Q: The starting design is a nanobody against a bacterial HEPN domain-containing protein. How does it sit?

Target: MDAKRSLVRNWIMKARRDLLSAKKLARGKELYLDTAIYHCQQLAEKVIKGWLVYNDIPFSKTHDLRLLVALAAETETRFNEWLDAAEQITPYATAYRYPGEVLEPTEEEYQKVFKAAVDFYGFVCSLLPPELTVP

Starting nanobody: QVQLQESGGGLVQPGGSLRLSCAASGRTFGIAVGSWFRQAPGKEREFVATAIFSSGKIFYADSVQGRFTVSRDNAKNTVYLQMNSLKPEDTAVYYCAIIAWDYDYDLTHYWGQGTQVTVSS

The predicted pose of the binder on its target:
């Protein structure tokens, strides 16, 4: 496997670790939804960055999924279907990570973001060769 | 590493139809994503179709839009590609990829070894 394909796989593997982290933090006796929802944003950010690397599309250091999805849509127009999801997920790069008036999202808020991020992850993986999306 | 064997390929006349399928086995309890790719001789593998079943979003390559349909049967852990109005340019090896939930709430990726589809008079 060449260096570019290895880098793409590493991005997908890191995104998968964010997926698993979110699931662990959002279940069990104690829920850590503030941290879990952050990992949902990280999952989406990393998976699209993997796709951008695969397609040789340079991108700036950003957590803003709206910018990344719009950039990807210039090459792959099906990303336009995900602009609403990108808007929904982007705030959680920073929300609840620092002290503020509201300390945690509700379970309903978390579940909506988790679903959007997992669906987006599945979509992006479907655009890649299968051998790059398995561990 | 889980691999699949696609079925339903073969030789068909232009304008004909074929139905491809691939089944996940093992510890899966739901198909999240079903995808189809194809590769013609001397060409790179290209996207054909993907269904994100939980969201209901289904995507097709422009070259197959309106002619091909992706679906699933969760009872059989199977994804289908119905191919209608086939053209010679649809000739390729077709590959299935499945992303499914296992009982540990992990996503398991399955991919196939391919099945030949030949559209010729």
């Amino acid at each position: 496997m060449d260096a570019k394909r290895s880098l793409v796989r590493n991005w997908i593997m890191k995104a998968r670790r964010d997926l698993l982290s979110a699931k662990k933090l959002a279940r069990g006796k104690e829920l850590y939804l503030d941290t879990a929802i952050y990992h949902c944003q990280q999952l989406a950010e990393k998976v699209i960055k993997g796709w951008l690397v695969y397609n040789d599309i340079p991108f700036s250091k950003t957590h803003d999924l709206r910018l990344l999805v719009a950039l990807a849509a210039e090459t792959e127009t099906r990303f336009n279907e995900w602009l609403d999801a990108a808007e929904q997920i982007t705030p959680y790069a920073t929300a609840y990570r620092y002290p503020g008036e509201v300390l945690e999202p509700t379970e309903e808020e978390y579940q909506k973001v988790f679903k959007a991020a997992v669906d987006f992850y599945g979509f992006v993986c479907s655009l890649l060769p299968p051998e790059l999306t398995v561990p | 590493q889980v691999q699949l064997q696609e079925s339903g390929g073969g030789l068909v006349q232009p304008g004909g139809s074929l139905r491809l399928s691939c089944a996940a086995s093992g510890r899966t309890f739901g198909i999240a994503v079903g995808s189809w790719f194809r590769q013609a001789p001397g060409k790179e593998r290209e996207f054909v179709a993907t269904a994100i079943f939980s969201s209901g979003k289904i995507f097709y390559a422009d070259s197959v839009q309106g002619r091909f349909t992706v679906s699933r049967d969760n009872a059989k852990n199977t994804v289908y590609l119905q191919m209608n109005s086939l053209k010679p340019e649809d000739t390729a090896v077709y590959y299935c990829a499945i992303i499914a939930w296992d009982y540990d709430y992990d996503l398991t990726h399955y991919w196939g070894q391919g099945t030949q589809v030949t559209v010729s008079s």

A: With each chain numbered sequentially, not by an antibody scheme, CDR1 and CDR2 lie against the target helix bearing Asp119, Gly122 and Phe123, and CDR2 also covers target Trp82. CDR3 reaches target Arg16, Lys23 and Thr133, while the framework meets target Arg78, Pro130 and Glu131. These structures, like every gain, loss or neutral effect described here, are computed rather than measured.

Q: Binder Ser54 hydrogen-bonds to target Asp119, Ser55 grazes it, and Asp106 forms a salt bridge with target Arg16. What about Ser54 to Asp, Ser55 to His and Asp106 to Ile?

A: Predicted affinity decreases sharply, and no reliable pose emerges. Asp54 may repel target Asp119, and isoleucine cannot form the salt bridge, but the effects are not separated.

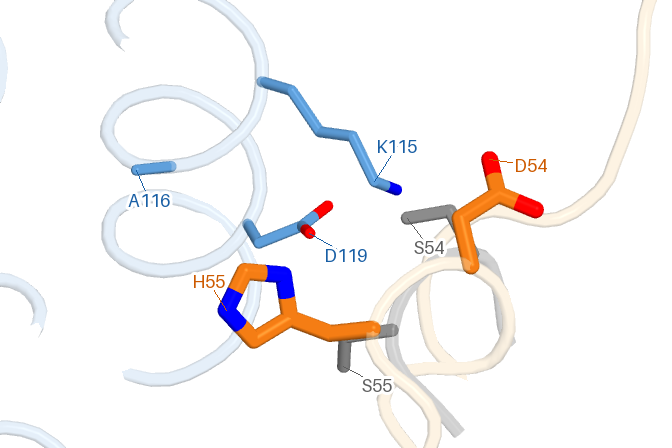
Ser54 to Asp and Ser55 to His near target Lys115 and Asp119, with old side chains gray, new ones orange and target residues blue. Each close-up shows one of several predicted models, with close polar atoms joined by dashes; the discussion ignores those that don't recur across predictions.

Q: Binder Ser35 brushes target Ser126, and Leu107 rests against target Leu19 and Tyr121. How do Ser35 to Ala and Leu107 to Met fare?

A: The calculation strongly disfavors them and cannot place the nanobody reliably. Flexible methionine might fit less snugly, though either change could be responsible.

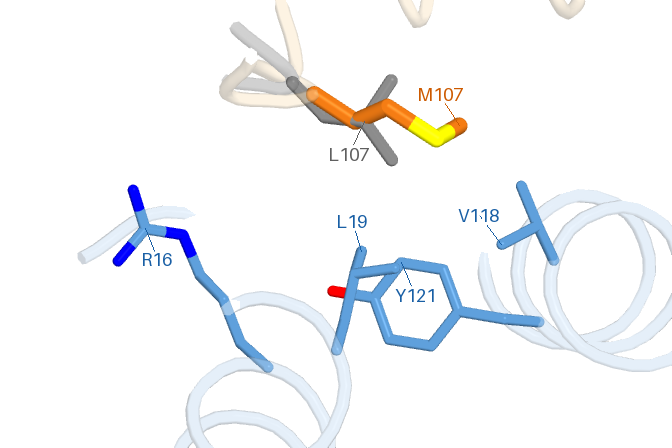
Leu107 to Met near target Leu19 and Tyr121.

Q: Binder Lys57 lies against target Trp82. What does Lys57 to Arg do?

A: It gives a much poorer predicted binder with an uncertain pose. The charge is unchanged, so arginine's broader tip may be the difficulty.

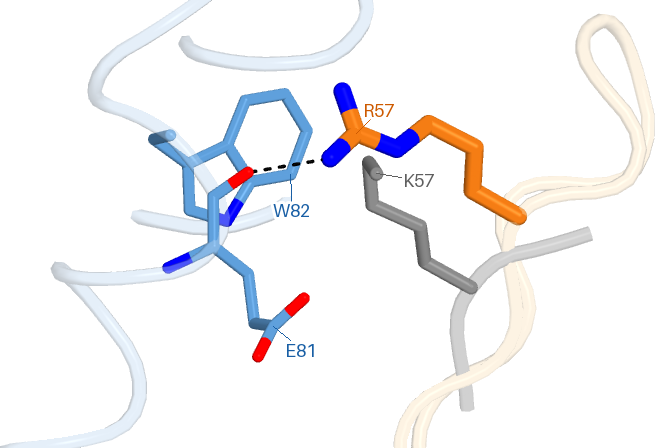
Lys57 to Arg beside target Glu81 and Trp82.

Q: And Ile99 to Leu, where the isoleucine only skims target Gly122 and Cys125?

A: Predicted affinity is about the same, so the start remains the running best. Leu99 meets target Tyr121 while binder Trp101 loses its packing against target Val118, perhaps an even trade.

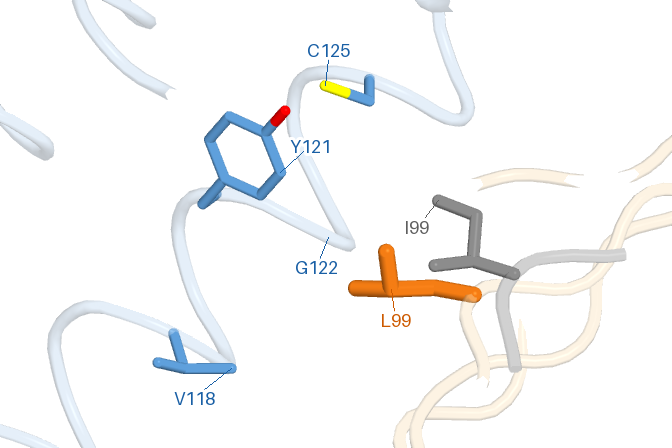
Ile99 to Leu near target Tyr121, Gly122 and Cys125.

Q: What about Ser55 to Arg, at the edge of target Lys115, with Lys57 to Leu, against target Trp82?

A: This design is heavily disfavored and has no dependable pose. Arginine may repel target Lys115, or leucine may lack lysine's reach.

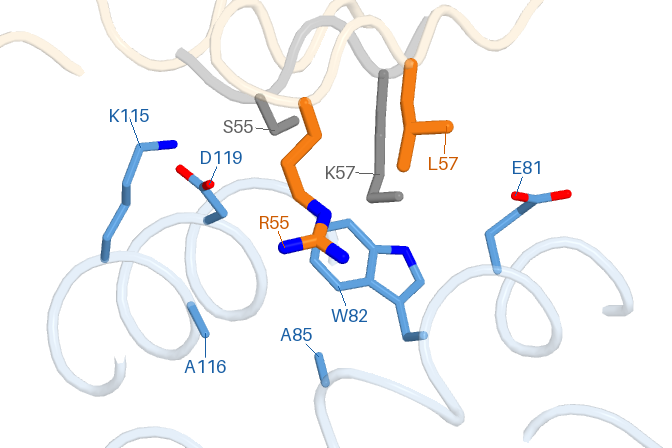
Ser55 to Arg and Lys57 to Leu near target Trp82 and Lys115.

Q: Suppose Ser54 to Phe replaces the hydrogen-bond partner of target Asp119, and Leu107 to Ile alters the side chain on target Leu19?

A: Predicted affinity drops steeply, leaving the placement unclear. Phenylalanine lacks the hydroxyl and isoleucine branches nearer the backbone; either could spoil the fit.

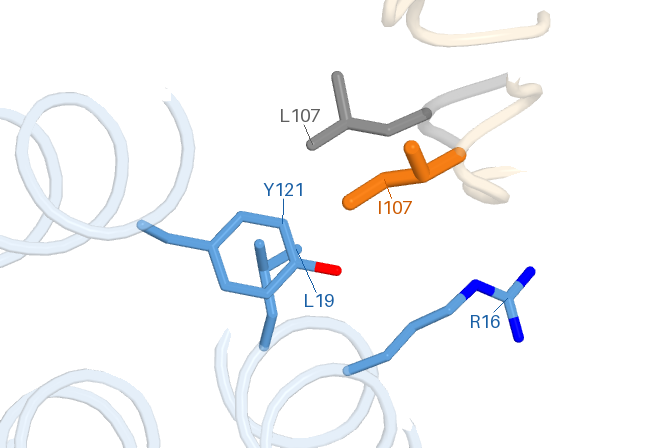
Leu107 to Ile near target Arg16, Leu19 and Tyr121.

Q: How about smaller residues at the contacts with target Asp119 and Arg16: Ser54 to Gly, Ser55 to Gly and Asp106 to Ser?

A: The result is a far poorer predicted binder, without a settled pose. Lost polar contacts and a floppier CDR2 are plausible causes.

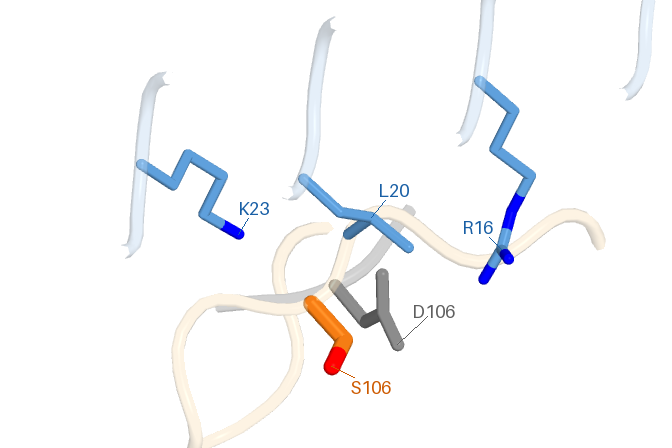
Asp106 to Ser near target Arg16, Leu20 and Lys23.

Q: Binder Tyr105's backbone hydrogen-bonds to target Lys23, and His109 bonds to target Thr133. What of Tyr105 to Glu and His109 to Asn, plus Lys57 to Gln at target Trp82?

A: The calculation strongly disfavors the combination. Without a trustworthy pose, contacts cannot show which change matters.

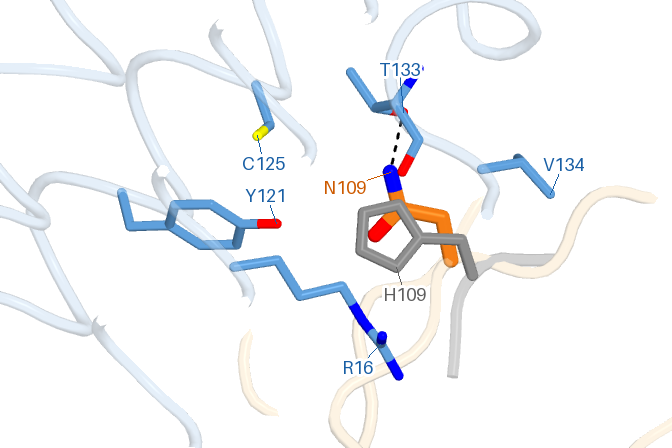
His109 to Asn near target Thr133 and Val134.

Q: And Ser35 to Ala, Ser55 to Thr and Tyr105 to Ile, at positions touching target Ser126, Asp119 and Lys23 respectively?

A: Predicted affinity decreases greatly, and the pose is unresolved. Threonine and isoleucine both branch near the backbone and might distort their loops.

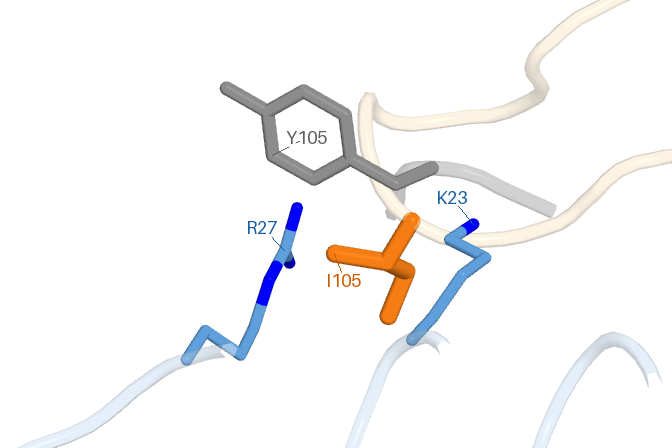
Tyr105 to Ile near target Lys23 and Arg27.

Q: Binder Ile52 sits against target Asp119 and Phe123, while Ala97 has no consistent contact. What follows from Ile52 to Glu and Ala97 to Met?

A: A much poorer predicted binder results, with no reliable placement. Glutamate beside an aspartate and an aromatic ring is probably costly, though methionine's bulk may contribute.

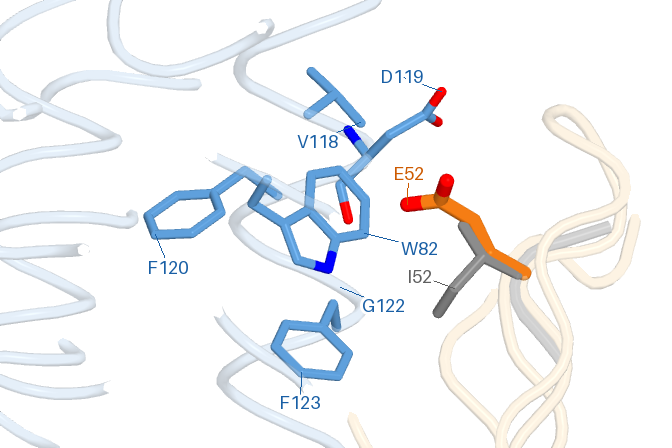
Ile52 to Glu, overlaid on the earlier pose, near target Asp119 and Phe123.

Q: Binder Thr50 touches target Ser126, Phe59 covers target Trp82 and Phe123, and His109 bonds to target Thr133. What about Thr50 to Asn, Phe59 to Tyr and His109 to Val?

A: They are strongly disfavored, and no clear pose appears. One possible cause is that valine's side chain cannot hydrogen-bond to target Thr133.

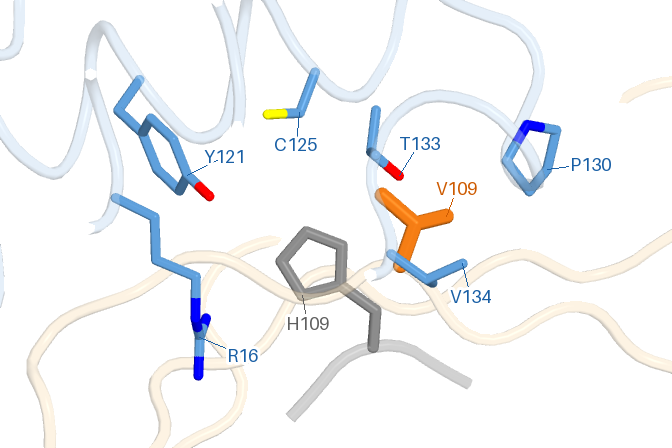
His109 to Val, overlaid on the earlier pose, near target Thr133 and Val134.

Q: Binder Val33 rests on target Gly122. How does Val33 to Gln fare?

A: Predicted affinity falls a long way, and the pose becomes uncertain. Glutamine is probably too long for this close approach to the helix.

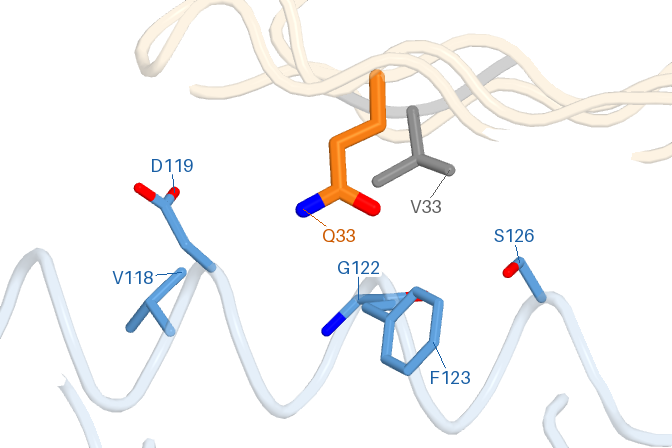
Val33 to Gln near target Gly122 and Phe123.

Q: What about Ile99 to Gln, at that light contact with target Gly122 and Cys125?

A: It is a much better predicted binder and becomes the running best. Gln99 lies against target Gly122 and hydrogen-bonds to its backbone, which glycine leaves accessible. That apparently outweighs losses elsewhere, including binder Leu107's packing against target Leu19.

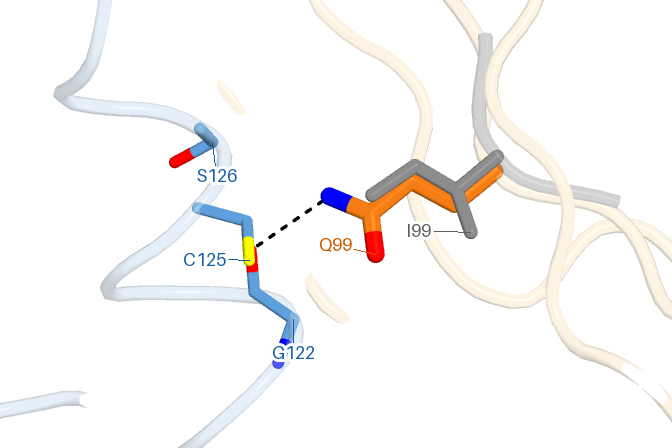
Ile99 to Gln near target Gly122 and Cys125.

Q: With Gln99 kept, what of Phe59 to Tyr, over target Trp82, and Asp106 to Gly, where aspartate meets target Arg16 and Leu20?

A: The calculation strongly disfavors the pair. Tyr59 hydrogen-bonds to target Glu81 and Trp82 but stops packing against the latter, and Gly106 loses the salt bridge. The new bonds seemingly fail to compensate.

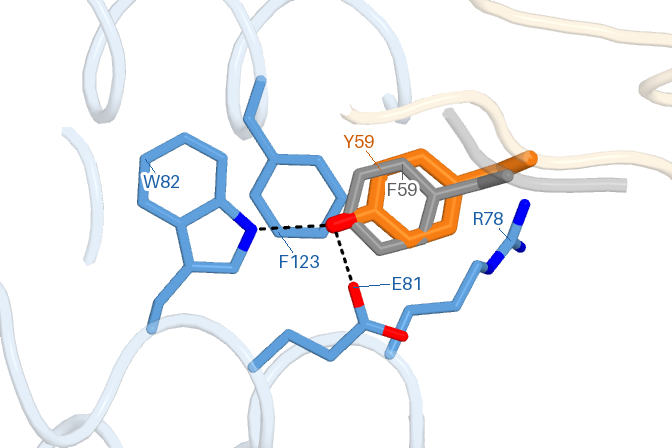
Phe59 to Tyr near target Glu81, Trp82 and Phe123.

Q: Binder Gln99 bonds to target Gly122, and His109 contacts target Cys125 and Thr133. What about Gln99 to Leu with His109 to Arg?

A: Predicted affinity increases, and both changes carry forward. Leu99 meets target Tyr121, Arg109 keeps a hydrogen bond to target Thr133, and binder Phe37 and Glu44 gain contacts as some others fade. Since Leu99 alone is neutral in the starting design, Arg109 likely supplies the gain, perhaps by shifting how the nanobody sits.

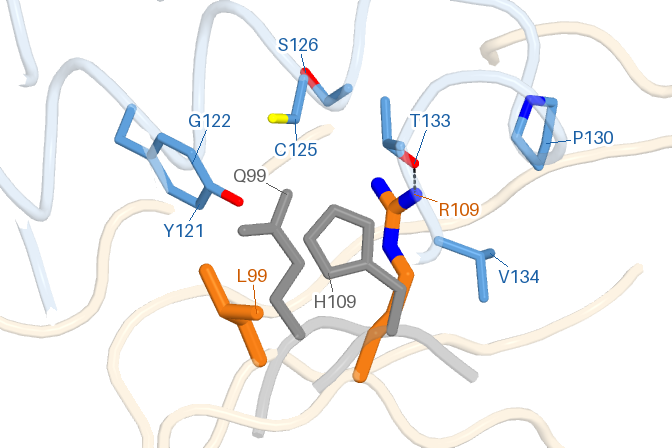
Gln99 to Leu and His109 to Arg near target Tyr121 and Thr133.

Q: Binder Val33 touches target Gly122, and Ile52 now spans target Trp82, Asp119 and Phe123. How do Val33 to Ala and Ile52 to Ala fare?

A: They make a far poorer predicted binder that cannot be placed reliably. Trimming both probably removes too much hydrophobic packing.

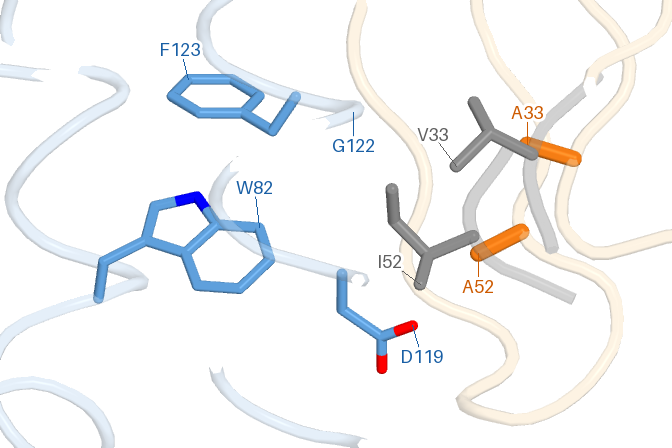
Val33 to Ala and Ile52 to Ala, overlaid on the earlier pose, near target Gly122 and Phe123.

Q: Binder Tyr105 now leans on target Arg27. What does Tyr105 to Gly do?

A: Predicted affinity decreases, so the running best stands. Gly105 only brushes target Lys23, and binder Asp106 loses its salt bridge to target Arg16, possibly because the loop loosens.

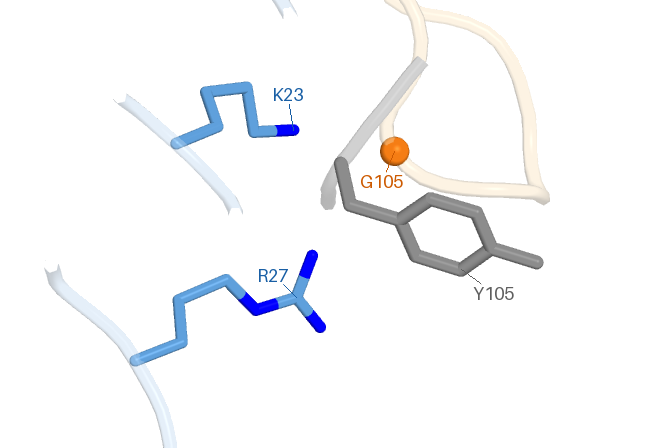
Tyr105 to Gly near target Lys23 and Arg27.

Q: Binder Ala32 grazes target Val118. What about Ala32 to His, with Val33 to Ser at target Gly122 and Tyr105 to Gly at target Arg27?

A: This design is favored by the calculation and becomes the running best. His32 packs against target Val118 and Asp119 and hydrogen-bonds to the latter, while Ser33 and Gly105 make only faint contact. Gly105 alone is disfavored, so the gain likely comes from the CDR1 pair; the contacts point to His32, but no design isolates it.

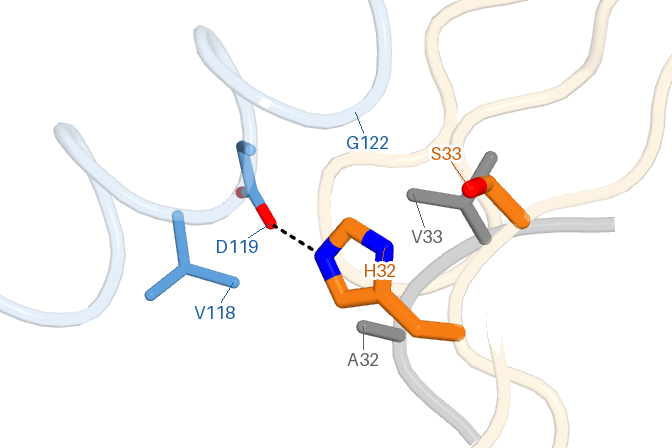
Ala32 to His and Val33 to Ser near target Val118, Asp119 and Gly122.

Q: Which design is best overall?

A: That one, carrying His32, Ser33, Leu99, Gly105 and Arg109. It is a much better predicted binder than the start, with a confidently modelled interface.

Its sequence: QVQLQESGGGLVQPGGSLRLSCAASGRTFGIHSGSWFRQAPGKEREFVATAIFSSGKIFYADSVQGRFTVSRDNAKNTVYLQMNSLKPEDTAVYYCAILAWDYDGDLTRYWGQGTQVTVSS

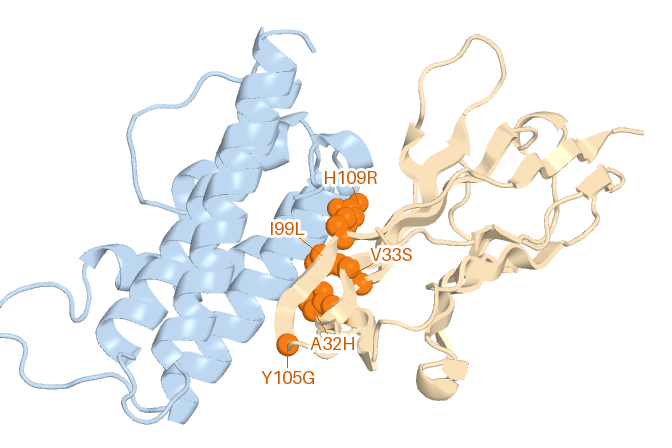
The final complex, with the target pale blue, the binder pale orange and side chains differing from the start as orange spheres.

Q: What does this target want from a binder?

A: The predictions favor hydrophobic binder residues, Ile52 and Phe59, over target Trp82 and Phe123, with Lys57 alongside. Around target Asp119 they favor hydrogen-bond donors, binder Ser54 and His32, the latter together with a small Ser33.

In CDR3, they favor a long hydrogen-bonding arginine at 109, reaching target Thr133 and the backbone of Cys125. Position 99 can offer glutamine to target Gly122's backbone or, alongside Arg109, leucine to target Tyr121. Binder Trp101 and Leu107 add packing against target Val118 and Leu19, while framework Phe37 and Trp111 cover target Pro130 and binder Arg45 pairs with target Glu131.

The predictions disfavor glutamine at binder position 33, arginine at 57, and glycine at 105 on its own. Replacing binder Ile52, Ser54, Phe59, Asp106 or Leu107 also looks risky, though that evidence comes only from combined changes.